# A minibinder against a plasmid stabilization protein

The surface that this binder covered was mostly helical, with a short stretch of strand along one side, and it mixed hydrophobic side chains with acidic and basic ones. It belonged to a plasmid stabilization protein from Verrucomicrobiota, and the binder was a helical miniprotein of 63 residues. Every structure and every effect on binding described here came from computation, not experiment.

Target sequence: MKIEWSTQARRDLKAIHDFIGRDSEHYAKLQVERLISRVESAARMPSRGHRVHELMECDLREVHEGGYRIIYHHDAERFQVVTIIHMKQRFTRRRLR

Starting binder sequence: SVEEVKKSIARLVPKKNFEELFDFVDAEVKRRGYSEAEEAELEQFLIALFERQGEQVAAEALQ

Here is the predicted structure of the unmutated complex.
Amino acid sequence: MKIEWSTQARRDLKAIHDFIGRDSEHYAKLQVERLISRVESAARMPSRGHRVHELMECDLREVHEGGYRIIYHHDAERFQVVTIIHMKQRFTRRRLR
Amino acid sequence: SVEEVKKSIARLVPKKNFEELFDFVDAEVKRRGYSEAEEAELEQFLIALFERQGEQVAAEALQ
């Protein structure tokens, strides 16, 4: 299954790195590596992710890593990371772009 | 070409952090006038290499 990162998801990943990196480049790197690794793990069994309750009409699922929600869509051919948000953030339709 | 930029990314990954790598790609995309699709290709290449760098270091430590 091919892993794709939406424009929003790539920006989110960089923003997470930059935010943590203000205090520690070491932990910023570690968190980014964990998030990427979790995406790859989820892509192997994409139906195991939890459904996203905020937007039930969208076929979206999520997995968690390090206090973050990795929100994705999948079909038979690809696994697309839609966005990565902190667990305390509300997921809204605007982030689907 | 996009392939030339990928080669540059590969040389920079062991030397630069994630922010610096994204800044490099952004500058190249702007300088070369690349499309959103070409930018996505470069950024996904960067992400894939960044994670693999960690795996390679771990594998070398086991030798």
């Amino acid at each position: 299954m091919k892993i794709e990162w939406s424009t929003q998801a790539r920006r989110d990943l960089k923003a997470i790195h930059d935010f943590i990196g203000r205090d520690s480049e070491h932990y910023a790197k570690l968190q980014v590596e964990r998030l990427i690794s979790r995406v790859e793990s989820a892509a192997r069994m994409p139906s195991r992710g939890h459904r996203v309750h905020e937007l039930m009409e969208c076929d979206l699922r999520e997995v968690h890593e390090g206090g973050y929600r990795i929100i994705y869509h999948h079909d038979a051919e690809r696994f697309q990371v839609v966005t990565i948000i902190h667990m305390k953030q509300r997921f809204t339709r605007r982030r689907l772009r | 070409s996009v392939e030339e930029v990928k080669k540059s990314i590969a040389r920079l990954v062991p030397k630069k952090n994630f922010e610096e790598l994204f800044d490099f790609v952004d500058a190249e995309v702007k300088r070369r006038g690349y499309s959103e699709a070409e930018e996505a290709e470069l950024e996904q290449f960067l992400i894939a290499l960044f994670e693999r760098q960690g795996e390679q270091v771990a594998a070398e430590a086991l030798q």

Each trial made one or more replacements in the parent sequence, meaning the best binder up to that point.

## Along the target's strand

In the first trial, Ala40Tyr appeared highly detrimental to predicted binding. Ala40, in the binder's third helix, had only grazed target Arg10, and with tyrosine there the binder could not be placed reliably. The ring may have needed more room than the site offered.

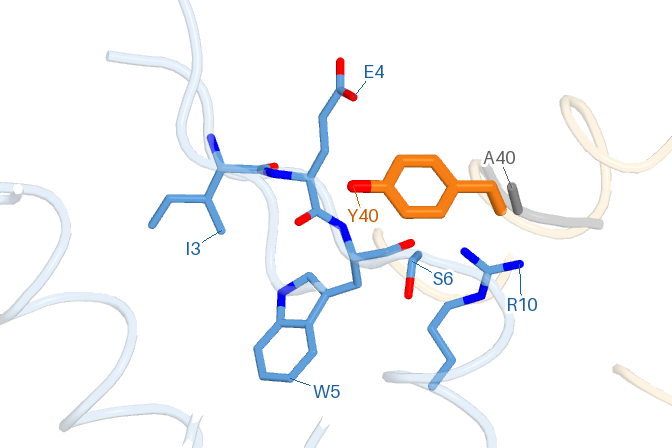
Ala40Tyr laid onto the parent's pose, with the old side chain gray, the new one orange, and target residues, including Trp5 and Arg10, blue. In every panel, a dashed line is a polar contact in that particular model; a bond that most other predictions lack is treated as absent in the text.

The thing to know about Asn17Ser+Gln44Ile is that it greatly weakened the modelled interaction. Binder Asn17 had rested against target Glu25 from a loop, while Gln44 in the third helix lay against target Trp5 and hydrogen-bonded to its backbone. An isoleucine side chain cannot make that bond, but no dependable complex emerged, and either replacement could have been responsible.

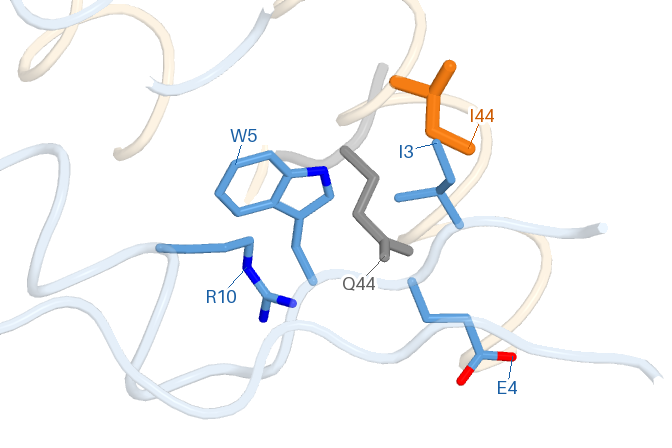
Gln44Ile beside target Ile3, Glu4, Trp5 and Arg10.

## The loop after the third helix

The Glu51Arg variant gained a great deal of predicted affinity. In this binder loop, Glu51 had touched target Ile36 while holding its negative charge close to target Glu40. Arginine kept the Ile36 contact, hydrogen-bonded to target Ser37 and formed a salt bridge with Glu40. Relief of the repulsion, the new contacts, or both could have helped. This became the parent sequence.

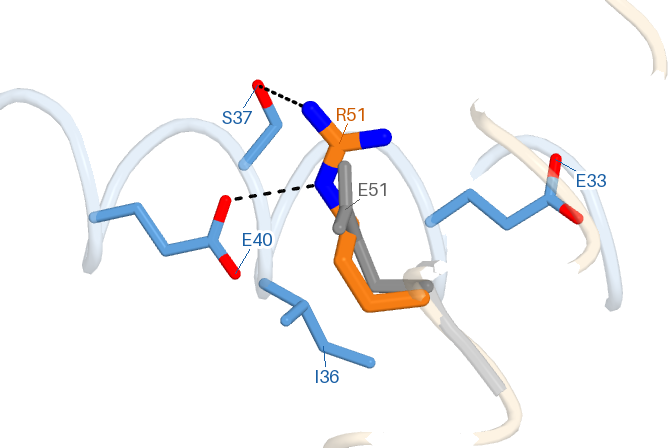
Glu51Arg with target Glu33, Ile36, Ser37 and Glu40.

In silico, Gln53Asn lowered affinity sharply. Binder Gln53 had only brushed target Lys29, yet shortening it by a methylene left the binding mode uncertain. So light a contact did not explain the loss.

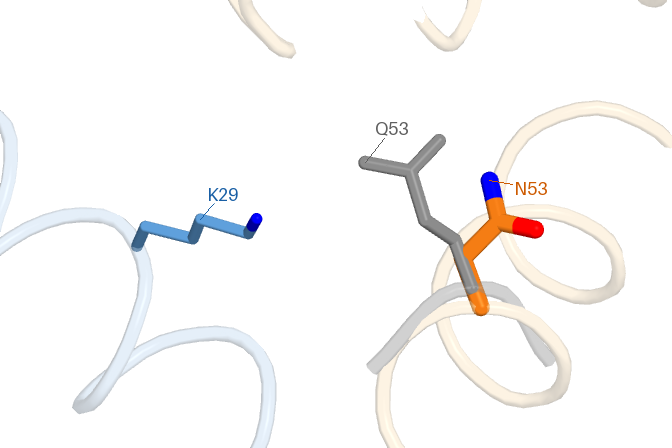
Gln53Asn laid onto the parent's pose, near target Lys29.

With Phe18Asp+Arg51His, predicted binding went far down, and no trustworthy arrangement remained. Phe18, in the binder's second helix, had nestled among target Leu13, Lys14, His17 and Val32, where a carboxylate would probably be costly to bury. Histidine, shorter than arginine and mostly neutral, was also unlikely to preserve the bridge to target Glu40. The two effects could not be separated.

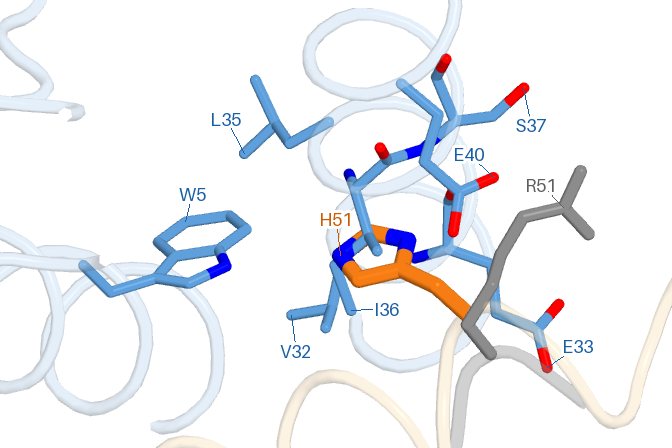
Arg51His laid onto the parent's pose, with target residues including Ile36, Ser37 and Glu40.

## Around target Arg10 and Lys14

Glu43Arg appeared severely detrimental to computed binding. From the binder's third helix, Glu43 had lain along target Arg10 and formed a salt bridge with it. The variant had no well-defined placement, plausibly because an attraction had become a repulsion between arginines.

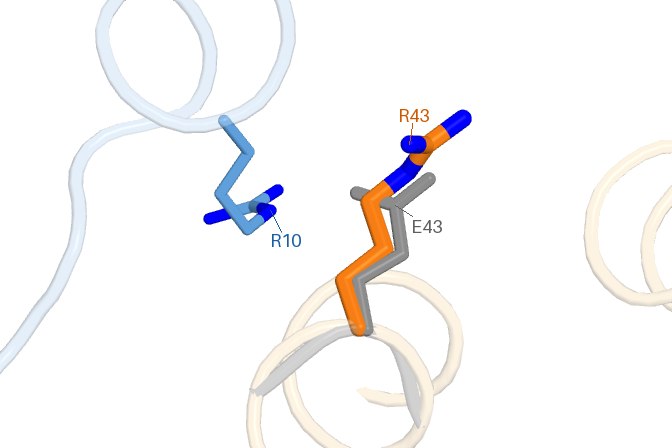
Glu43Arg laid onto the parent's pose, opposite target Arg10.

Phe22Trp+Glu43Asp greatly weakened the predicted interaction, although both replacements conserved chemical character. Phe22, in the binder's second helix, had leaned on target Lys14, and Glu43 had paired with target Arg10. A bulkier ring or a shorter acid might have spoiled the fit, but the complex was too uncertain to tell.

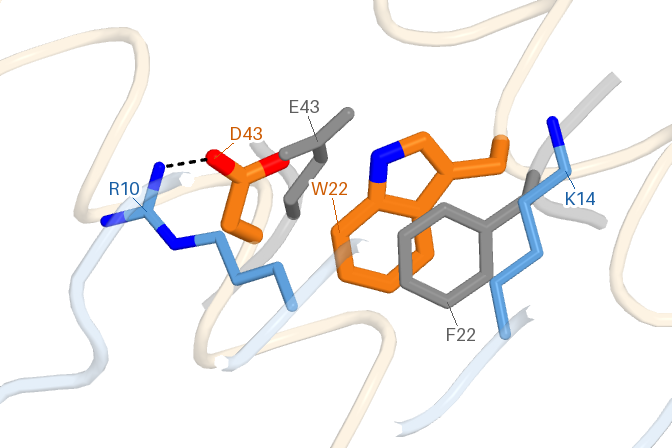
Phe22Trp+Glu43Asp with target Arg10 and Lys14.

The Phe22Glu variant lost much of its predicted affinity and could not be positioned with confidence. An acid near target Lys14 might seem attractive, but lysine carries its charge at the end of a hydrocarbon chain. The phenyl ring had probably been useful as a cover for that nonpolar stretch.

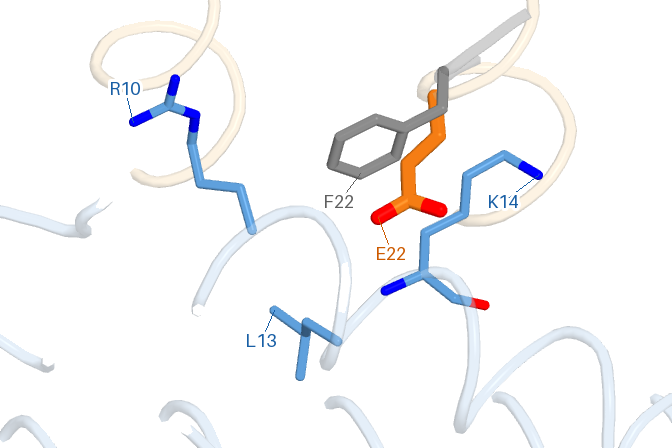
Phe22Glu laid onto the parent's pose, near target Arg10, Leu13 and Lys14.

## Across the target's helical face

In silico, Glu19Ser+Arg52Pro raised affinity. Glu19, in the binder's second helix, had pressed against the like-charged target Asp18, whereas serine hydrogen-bonded to both Asp18 and Lys14. In the binder loop, Arg52 had made no lasting contact, and proline settled against target Ser37. In exchange, binder Phe50 lost touch with target Val32 and Glu33, and Arg51 lost its hydrogen bond to Ser37. Either replacement could have supplied the gain, and both joined Arg51 in the parent sequence.

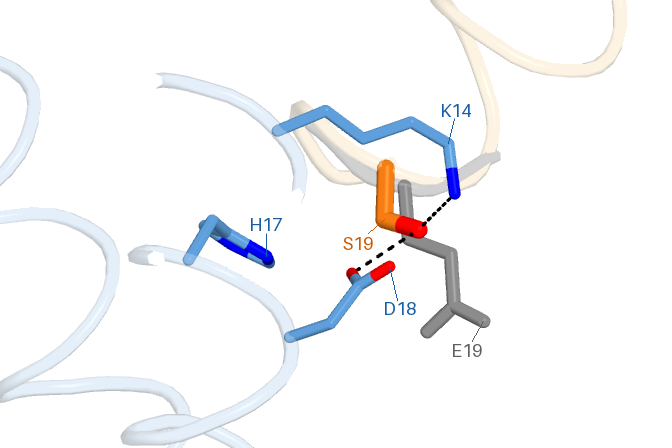
Glu19Ser with target Lys14, His17 and Asp18.

With Phe18Val+Ile47Arg, predicted binding fell steeply, leaving no credible complex. Ile47, in the binder's third helix, had sat among target Trp5, Arg10, Leu13 and Ile36. Arginine brought a positive charge to that largely nonpolar site, while valine offered less surface to the patch Phe18 had covered. Either change could have disrupted the hydrophobic centre.

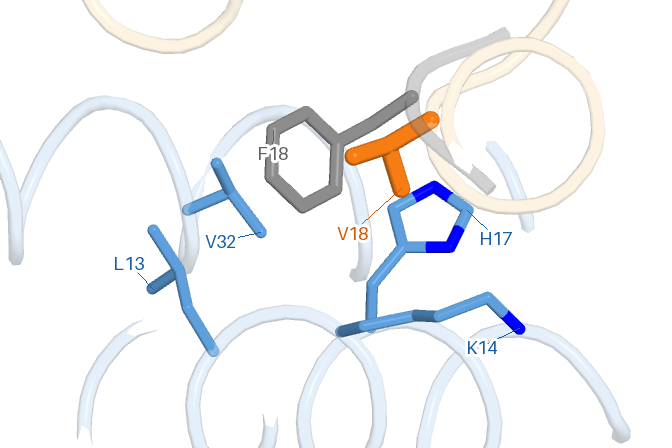
Phe18Val laid onto the parent's pose, among target Leu13, Lys14, His17 and Val32.

Phe22Asp+Glu43Arg appeared strongly detrimental to modelled binding, and the binder's position was again unresolved. In this parent, Phe22 had covered target Arg10 as well as Lys14, and Glu43 still bridged to Arg10. The result agreed with the separate trials that had removed the ring or reversed the charge.

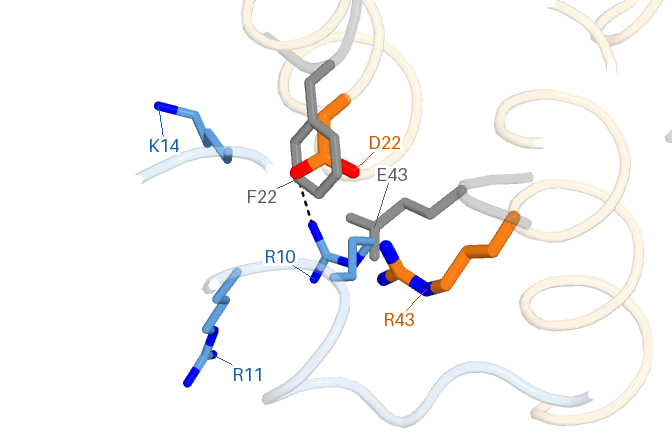
Phe22Asp+Glu43Arg with target Arg10, Arg11 and Lys14.

## Toward the binder's fourth helix

The point about Gln53Trp is that it weakened the predicted interaction. Neither the glutamine in this parent nor the tryptophan kept a steady hold on the target, so the contacts offered no explanation.

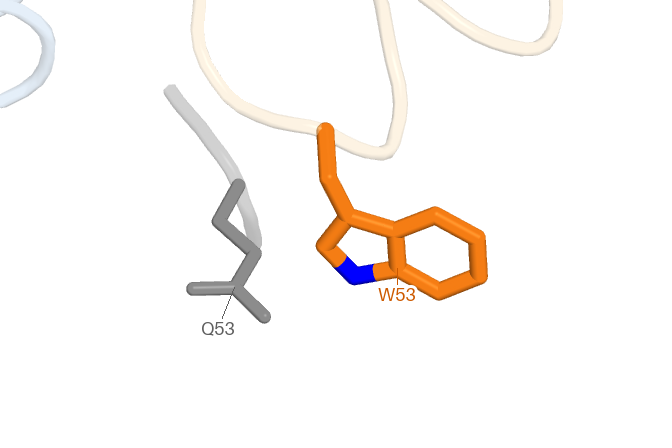
Gln53Trp, with the parent laid onto the new pose and no target residue close enough to draw.

The Glu55Gln variant kept about the same predicted affinity. This position in the binder's fourth helix made no persistent target contact as either acid or amide, so its charge probably mattered little. The parent sequence retained Glu55.

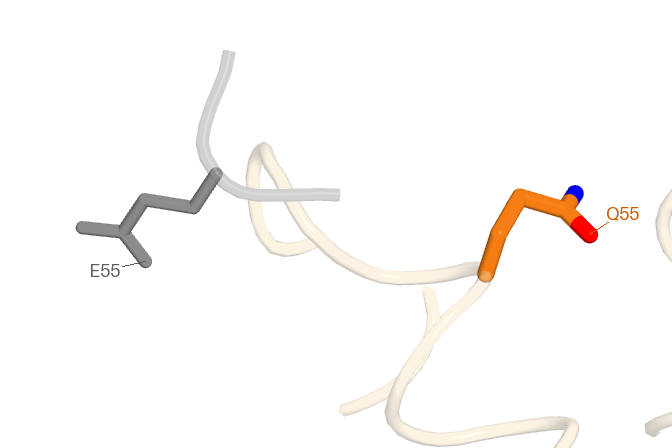
Glu55Gln, with the parent laid onto the new pose and no target residue within drawing range.

## The centre and its polar borders

In silico, Ser19Arg lowered affinity. Arginine lay against target Asp18 without forming a salt bridge, and the serine's hydrogen bonds to target Lys14 and Asp18 were gone. A small hydroxyl seemed to suit this pair of opposite charges better than a long, charged side chain.

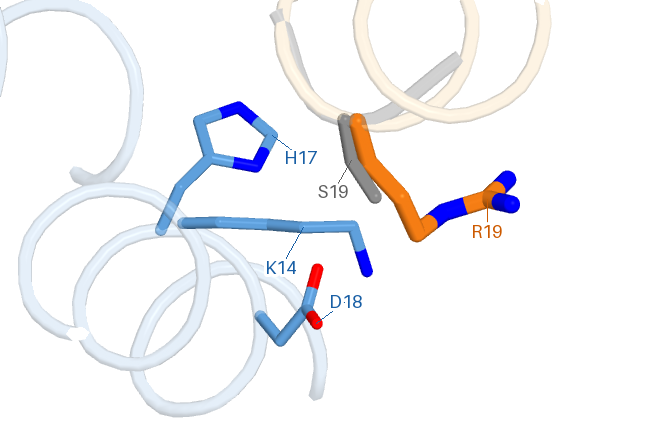
Ser19Arg with target Lys14, His17 and Asp18.

With Ile47Tyr+Arg51Trp, predicted binding went far down. Binder Ile47 had filled the site between target Trp5, Arg10, Leu13 and Ile36, and Arg51 had rested on target Glu40. The variant found no convincing fit, perhaps because of crowding by one or both rings.

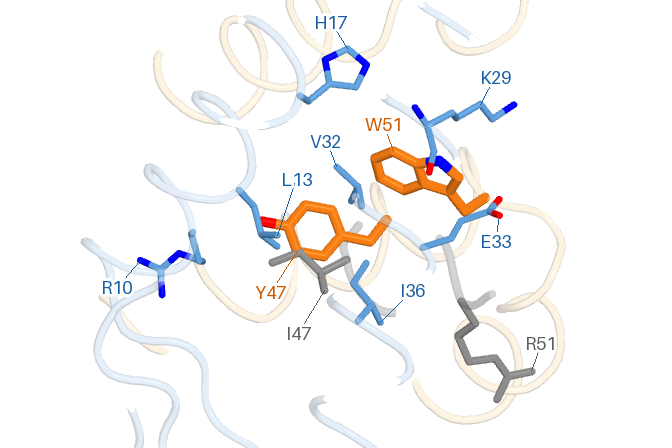
Ile47Tyr+Arg51Trp with target residues including Arg10, Leu13, Val32 and Ile36.

Gln44Asn+Gln53Arg appeared detrimental to computed binding. Binder Asn44 preserved both the packing against target Trp5 and the hydrogen bond to its backbone, and binder position 53 had no stable contact before or after. The contacts thus left the loss unexplained, although the other replacements of Gln53 had also fared poorly.

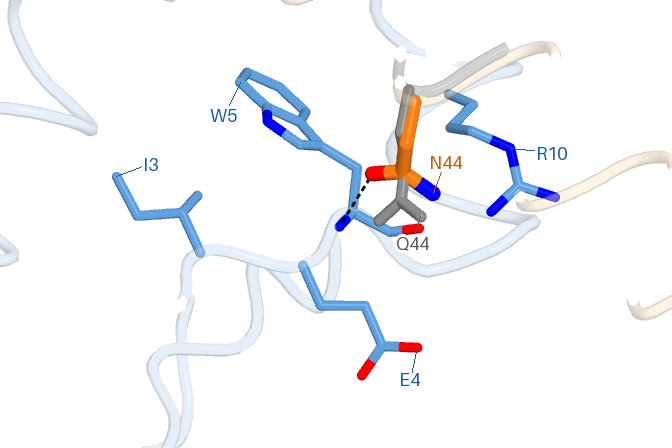
Gln44Asn beside target Ile3, Glu4, Trp5 and Arg10.

Phe22Ala greatly weakened the modelled interaction. Alanine still touched target Lys14 but no longer reached Arg10, and a new contact between binder Ser19 and target His17 did not compensate. Because this replacement introduced no charge, it suggested that the ring's broad surface was valuable in itself.

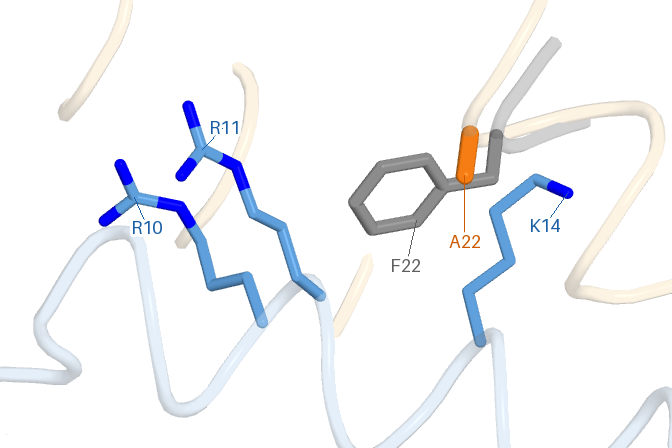
Phe22Ala with target Arg10, Arg11 and Lys14.

The Arg51Ser variant gained predicted affinity and became the parent sequence. By this stage binder Arg51 had merely leaned on target Glu40, without its earlier salt bridge. Serine only skimmed target Ile36 and Glu40, while binder Ser19 picked up a contact with target His17. These contacts did not fully account for the gain, but the result suggested that Glu51Arg had helped largely by removing an acid from beside Glu40.

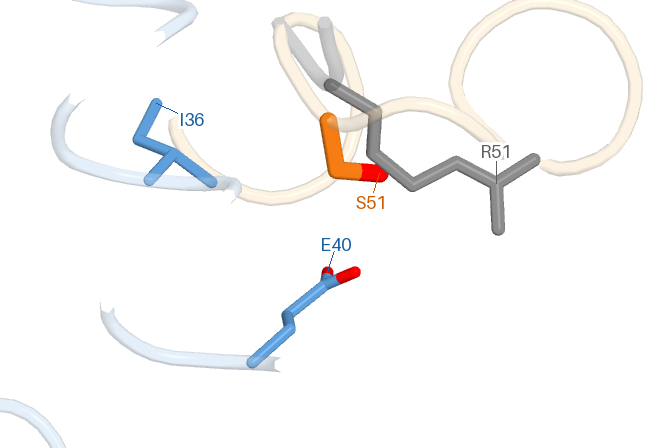
Arg51Ser near target Ile36 and Glu40.

## The whole interface

The best design overall carried Glu19Ser+Glu51Ser+Arg52Pro relative to the starting binder. Its predicted binding was far better, and its interface was modelled with confidence.

Final binder sequence: SVEEVKKSIARLVPKKNFSELFDFVDAEVKRRGYSEAEEAELEQFLIALFSPQGEQVAAEALQ

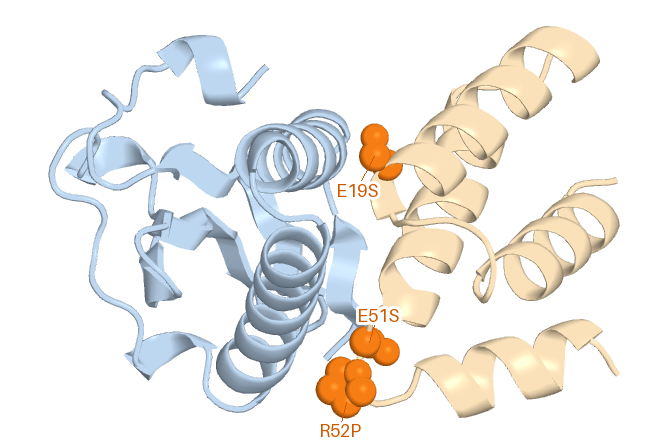
The final complex, with the target pale blue, the binder pale orange, and side chains that differ from the start as orange spheres.

The predictions favored a hydrophobic centre built from binder Phe18 against target Leu13, Lys14, His17 and Val32, Phe22 across target Arg10 and Lys14, and Ile47 among target Trp5, Arg10, Leu13 and Ile36. The evidence was most direct for Phe22, since positions 18 and 47 were changed only alongside others.

Around that centre, they favored matched polar groups: glutamate at binder position 43 for target Arg10, serine at 19 for target Lys14 and Asp18, and an amide at 44 for the backbone of target Trp5. In the final model, binder Asn17 also hydrogen-bonded to target Glu25, Asp23 formed a salt bridge with target Lys14, and Phe50 rested on target Lys29. The loop after the third helix did best with a small, neutral serine at 51, alongside Pro52 and the original Gln53.

The changes to avoid, by these predictions, were acids facing target Glu40 and probably Asp18, a positive charge facing target Arg10, arginine at binder position 19, a bulky ring at 40, and loss of the phenyl ring at 22.